Designing a minibinder against a Prevotellaceae oxidoreductase

The target is an SDR family NAD(P)-dependent oxidoreductase from Prevotellaceae.

Target sequence: MNILIIGATSGIGKALFLKYANADNRIGIVGRRTNLLNELSQQYPSKTIVSKADVTNLNEIEQAINTLLKEFGHLDLAIMCAGVGDINATLDYAIERPAIDTNVVGWTYVIDRLYCIFEQQGYGHLVAITSAGGLRGEPAAPAYSATKAYQINYMEAIRKKAFRNGGCITVTDVRP

Starting binder sequence: RKSYSVVVESIEELDKGIRLTVEVTDQDGNSRTFIVDAPDLAAFILALPKLMSNFDSGADDRLSFN

Structure prediction before any mutation:
Amino acid sequence: MNILIIGATSGIGKALFLKYANADNRIGIVGRRTNLLNELSQQYPSKTIVSKADVTNLNEIEQAINTLLKEFGHLDLAIMCAGVGDINATLDYAIERPAIDTNVVGWTYVIDRLYCIFEQQGYGHLVAITSAGGLRGEPAAPAYSATKAYQINYMEAIRKKAFRNGGCITVTDVRP
Amino acid sequence: RKSYSVVVESIEELDKGIRLTVEVTDQDGNSRTFIVDAPDLAAFILALPKLMSNFDSGADDRLSFN
């Protein structure tokens, strides 16, 4: 399969990369940290295509996705794992804004772009890693929990949109 | 030729592998909830065509891909 993982350098995205790269797949990995991306790529150099992008920079993320799609020719599976969140005891806006910019603004662009790729193909599998923490407001991390509520609601709309598409698009919301 | 909606509502760690609670919905609004045991999330995502086959056939709500 041709697999795209956005947010592949840590957590769930890294674990998914290592499992899929250990099988007969080609994997595009996207993230901000070039040294970590290259470290992953060196483990599976013939199977991995690296593209550096910050999802909050729409030109960077658009170019990264376009490059990987051109290299692959088509996309079978796309997994959106990128996310930011921190404990915010003081309602410090410097903690809140990065969560909003990544988990809402950049995230929405990525989901929309990936859905449109699959819509044009007439098939594909779109996966987003959201969170059970989005099911209610959390006093320890108000922006983070709110951005995850946004993602859960948006994925519901995208799943319903896929039903109207008439193709074979599967939409998966994973709520760890 | 069918689209599916999949929600992984929870993931529980087991001694070996994971247990997922999964809701699958089709274009007609039919929904089923599955309890799925898998080695990991990567294996579960690749096994979704098998889960869709069980959904379409009305087969059991409990599966293992271990």

All structures and outcomes here are computed predictions, and none has been confirmed by experiment.

The first step mutates the binder from S to F at position 3, which appears to impair predicted binding. S3 hydrogen-bonds to the backbone of target A162, G167 and I169. Phenylalanine still rests against this patch but has no hydroxyl to make those bonds, which probably explains the loss. The starting sequence remains the working design, to be replaced only when a step improves on it.

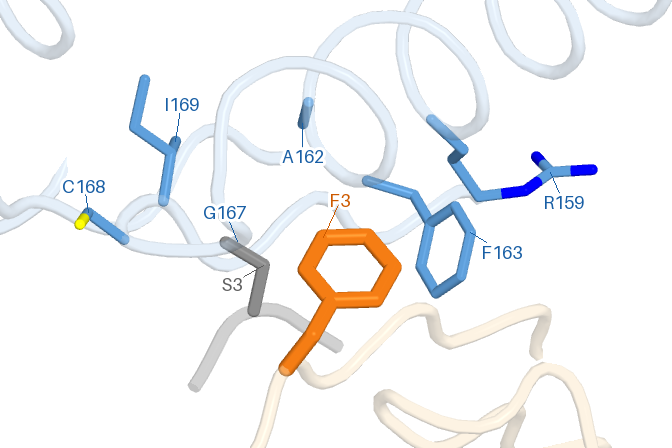
S to F at position 3, with the old side chain in gray, the new one in orange, and target residues including A162, G167 and I169 in blue. In every panel, a dashed line is a polar contact in that particular model; only those that persist from model to model count as bonds in the text.

Together, V to T at position 6, V to I at position 8 and I to V at position 45 make for a far worse predicted binder. The original valines pair backbone to backbone with target V171, D173 and R175, while binder I45 touches target L77 and V127. The mutant cannot be placed reliably, so contacts cannot show which mutation is responsible.

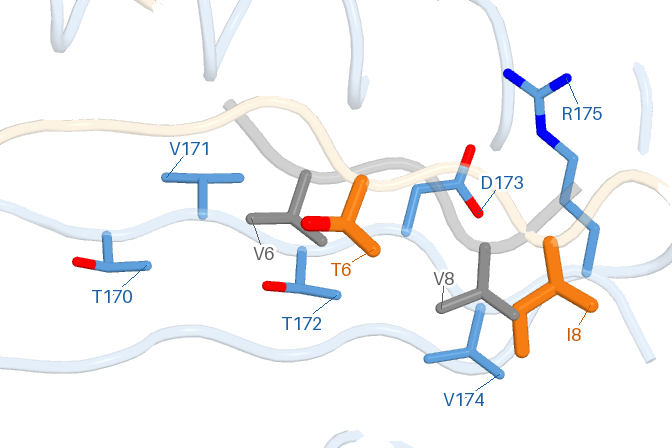
V to T at position 6 and V to I at position 8, beside target T170 through R175.

The computed effect of V to L at position 22, P to G at position 49 and R to D at position 62 is strongly negative. None of the original residues consistently touches the target, and the new glycine only grazes target H125. The contacts do not explain the decline.

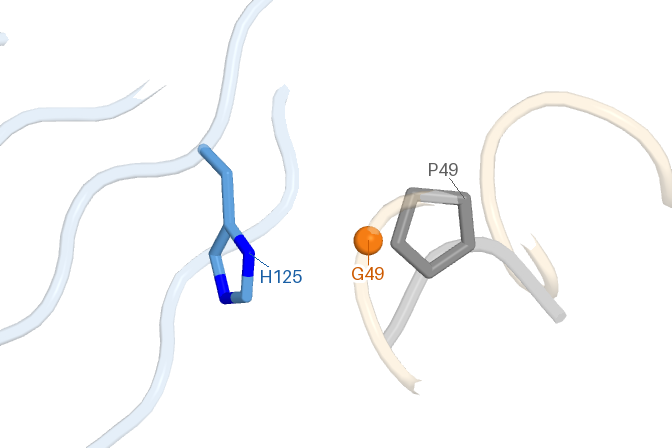
P to G at position 49 near target H125, with the old binder overlaid on the new pose.

With L to Q at position 48, predicted binding comes out stronger than for the working design. Glutamine keeps leucine's contact with target H125 and adds a hydrogen bond to target T172, a plausible source of the gain. Binder I45 also now reaches target L16. Q48 enters the working design.

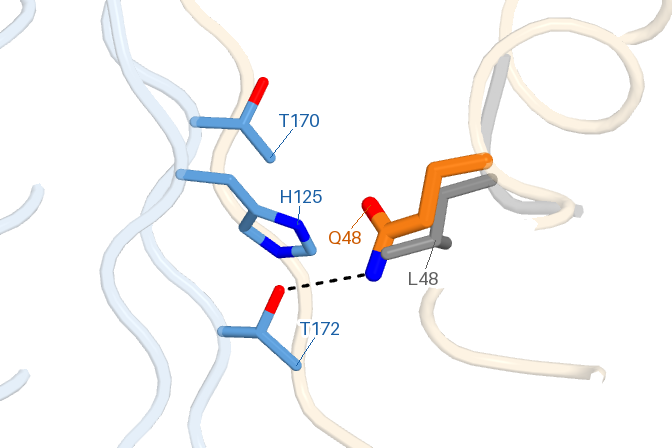
L to Q at position 48, with target H125, T170 and T172.

The next step combines S to G at position 5, D to I at position 26 and Q to G at position 48, and appears to improve modelled binding. Positions 5 and 48 give up their hydrogen bonds to target R159 and T172, respectively, while position 26 only brushes target F163 either way. Binder S3 and Y4 gain packing against target I169 and T170, so the strand may sit more snugly, though no single mutation can be credited. All three are carried forward.

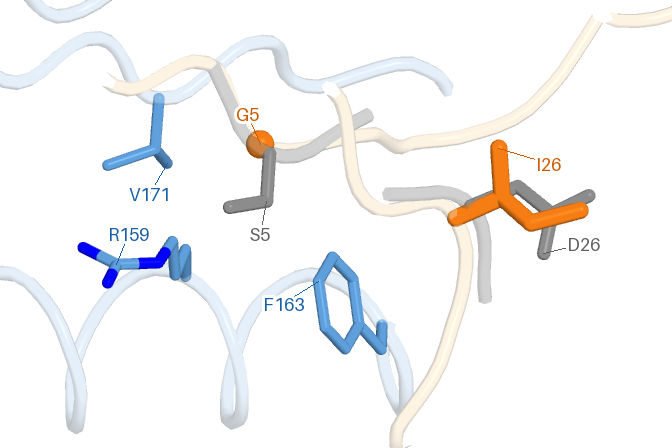
S to G at position 5 and D to I at position 26, with target R159, F163 and V171.

Against the target, V to A at position 7 makes for a much worse binder in the prediction. Valine lies against target R175, whereas the shorter alanine hardly reaches it, and binder Y4 loses its backbone bond to target I169. Valine also favors strand geometry, so the mutation may cost both packing and shape.

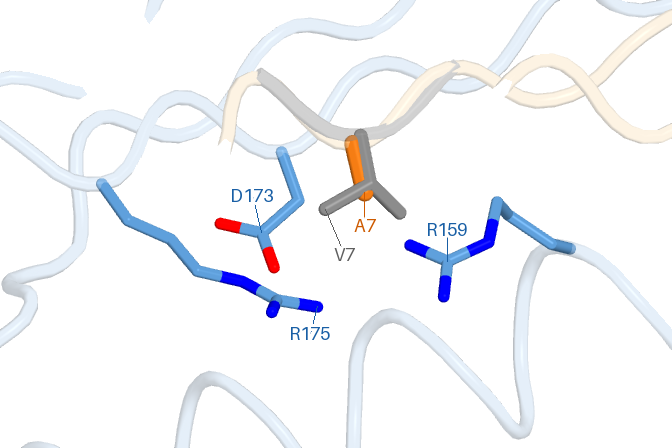
V to A at position 7, with target R159, D173 and R175.

The effect of L to K at position 41 on predicted binding is sharply negative. Leucine nestles against target L16 and V174. Lysine instead touches target I12 and hydrogen-bonds to the backbone of target P176, apparently poor compensation for leaving that hydrophobic patch.

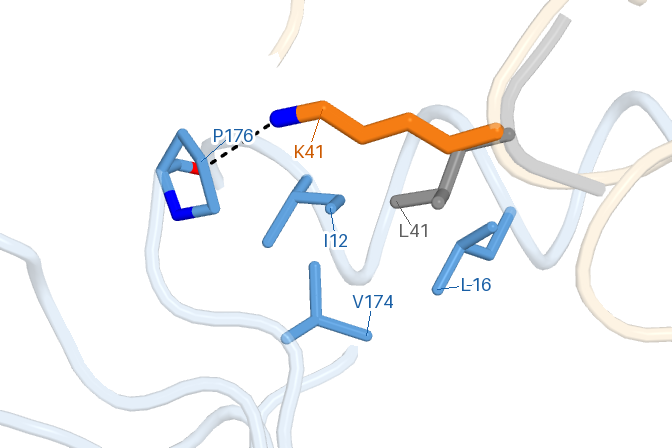
L to K at position 41, with target I12, L16, V174 and P176.

With Q to D at position 27, A to T at position 38 and L to P at position 41, computed binding comes out far weaker than for the working design. Positions 27 and 38 have little or no target contact before or after. Proline loses leucine's hold on target L16 and V174 and can distort a helix, making it the likeliest cause, although it is not tested alone.

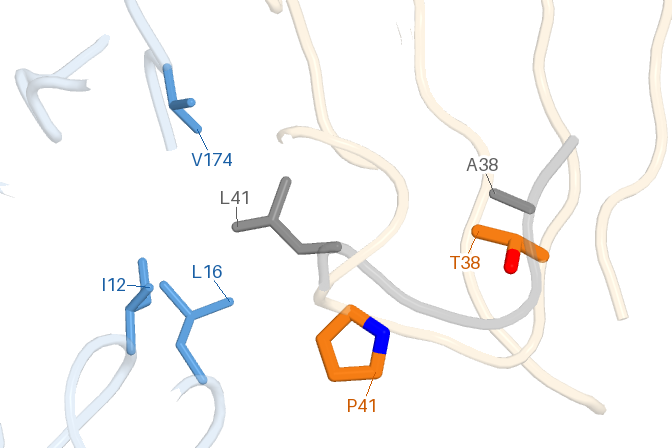
L to P at position 41 and A to T at position 38, with target I12, L16 and V174.

Mutating L to D at position 41 appears to impair predicted binding severely. Aspartate touches target I12 in place of L16 and V174. Since both charges fare badly here, the position probably needs a nonpolar side chain.

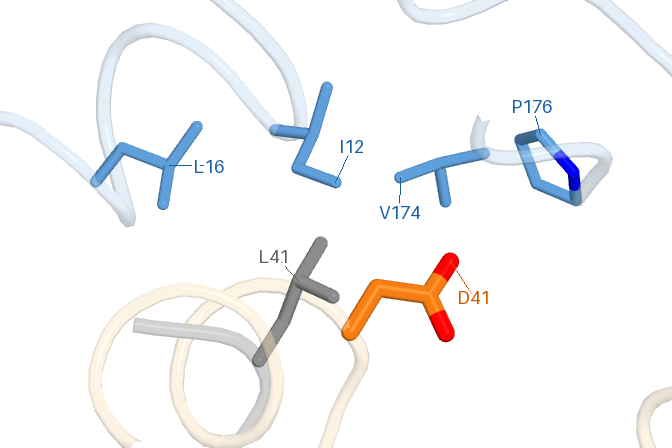
L to D at position 41, with target I12, L16, V174 and P176.

Combining V to A at position 6, V to M at position 8 and D to A at position 28 makes for a far worse modelled binder. Positions 6 and 8 keep their backbone bonds and packing partners. Position 28 loses contact with target K160, and binder S3 loses its bond to target A162, but these changes do not clearly account for so large a drop.

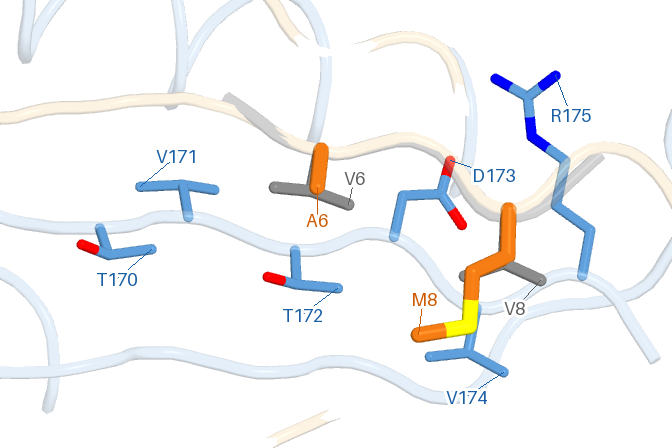
V to A at position 6 and V to M at position 8, along target T170 through R175.

The predicted effect of R to Y at position 1, S to D at position 3 and A to V at position 42 is strongly negative. Beforehand, R1 touches target C168, S3 bonds to the target backbone, and A42 fits against target K19 and Y20. No dependable complex emerges afterward. Aspartate would be a poor partner for backbone carbonyls, but that explanation is conjecture.

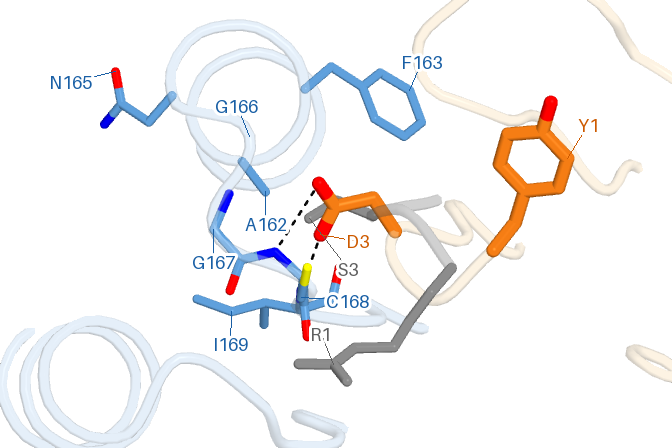
S to D at position 3 and R to Y at position 1, with target A162, F163 and N165 through I169.

With K to L at position 2, I to Q at position 11 and L to F at position 46, binding is expected to be much weaker than for the working design. Position 2 stays at the fringe, position 11 loses a faint contact with target V174, and F46 meets target M1 and Y20 as leucine does. The contacts leave the cause unclear.

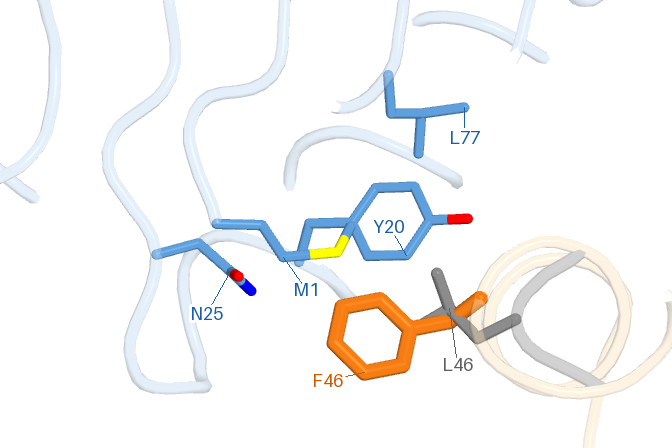
L to F at position 46, with target M1, Y20, N25 and L77.

The mutations V to I at position 6, I to D at position 26 and I to M at position 45 appear to have almost no net effect on predicted binding. I6 preserves the strand pairing and adds contact with target T170, while M45 keeps target V127 but loses L16 and L77. Position 26 still only skims target F163. Gains and losses may cancel, and the working design stands.

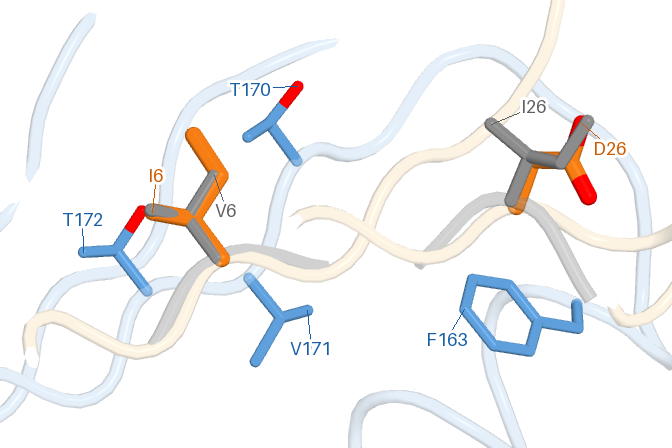
V to I at position 6 and I to D at position 26, with target F163 and T170 through T172.

Against the target, I to D at position 26, A to S at position 42 and I to L at position 45 make for a better predicted binder. D26 remains peripheral. S42 retains alanine's contacts with target K19 and Y20, including the bond from its own backbone to Y20. L45 keeps target L16 and V127, loses L77, and bonds through its backbone to target H125. The helix may be better seated, though the contributions cannot be separated. All three join the working design.

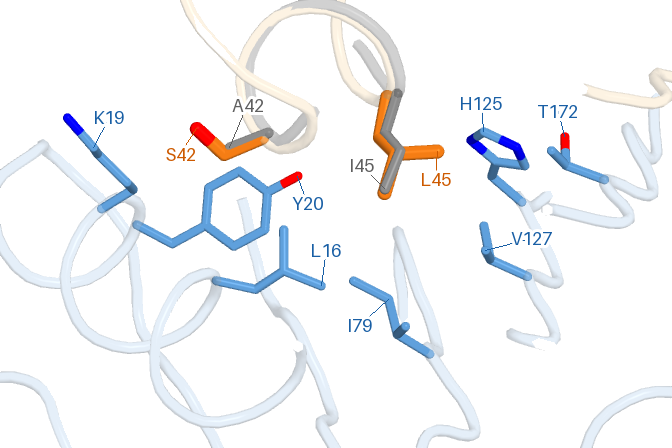
I to L at position 45 and A to S at position 42, with target residues including L16, K19, Y20, H125 and V127.

The effect of L to Y at position 46 on computed binding is negative. Leucine touches target M1 and Y20, but tyrosine keeps only M1. Binder L45 also loses its contact with target L16 and its bond to target H125, suggesting that the bulky ring shifts the helix.

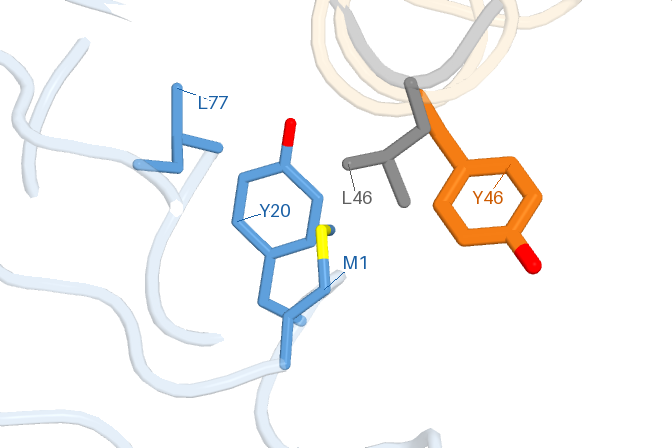
L to Y at position 46, with target M1, Y20 and L77.

With R to I at position 1, S to T at position 3 and V to A at position 6, predicted binding comes out far weaker than for the working design. Neither I1 nor T3 holds contact with the target, so the serine's hydrogen bonds vanish even though threonine has a hydroxyl. A6 stays paired but no longer packs against target T172, and binder Y4 loses its bond to target I169. This end of the strand seems to peel away.

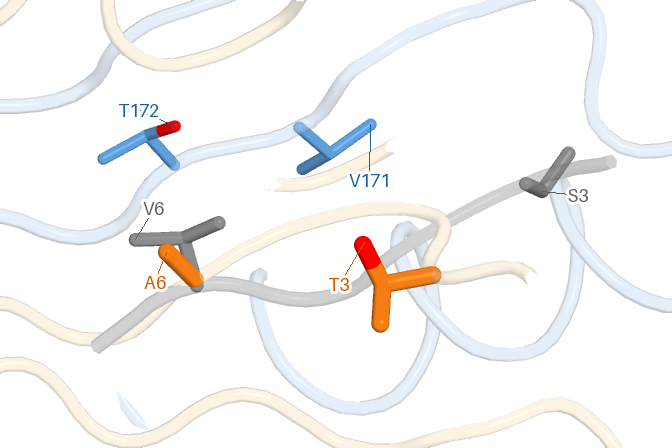
S to T at position 3 and V to A at position 6 near target V171 and T172, with the old binder overlaid on the new pose.

The best design overall carries S to G at position 5, A to S at position 42, I to L at position 45 and L to G at position 48, with position 26 back at its original D. It is predicted to bind far better than the start, and its interface is modelled with confidence.

Final binder sequence: RKSYGVVVESIEELDKGIRLTVEVTDQDGNSRTFIVDAPDLSAFLLAGPKLMSNFDSGADDRLSFN

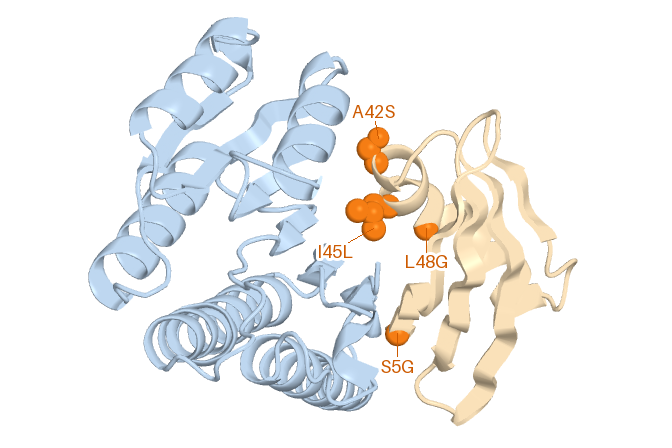
The final complex, with the target in pale blue, the binder in pale orange and side chains that differ from the start as orange spheres.

The predictions favor a binder that pairs a strand with target I169 through R175, using the backbones of Y4, V6 and V8. Beta-branched, nonpolar side chains seem to suit positions 6 and 7, against target T172 and R175, and a small serine at position 3 ties the preceding loop to the target backbone.

They also favor a helix with leucines at position 41, against target L16 and V174, at 45, against target L16 and V127, and at 46, against target M1 and Y20. A small residue fits position 42, near the salt bridge from binder D40 to target K19, while positions 5 and 48 can do without side-chain hydrogen bonds. The clearest things to avoid, by these predictions, are charge at position 41, alanine at position 7 and aromatic rings at positions 3 and 46.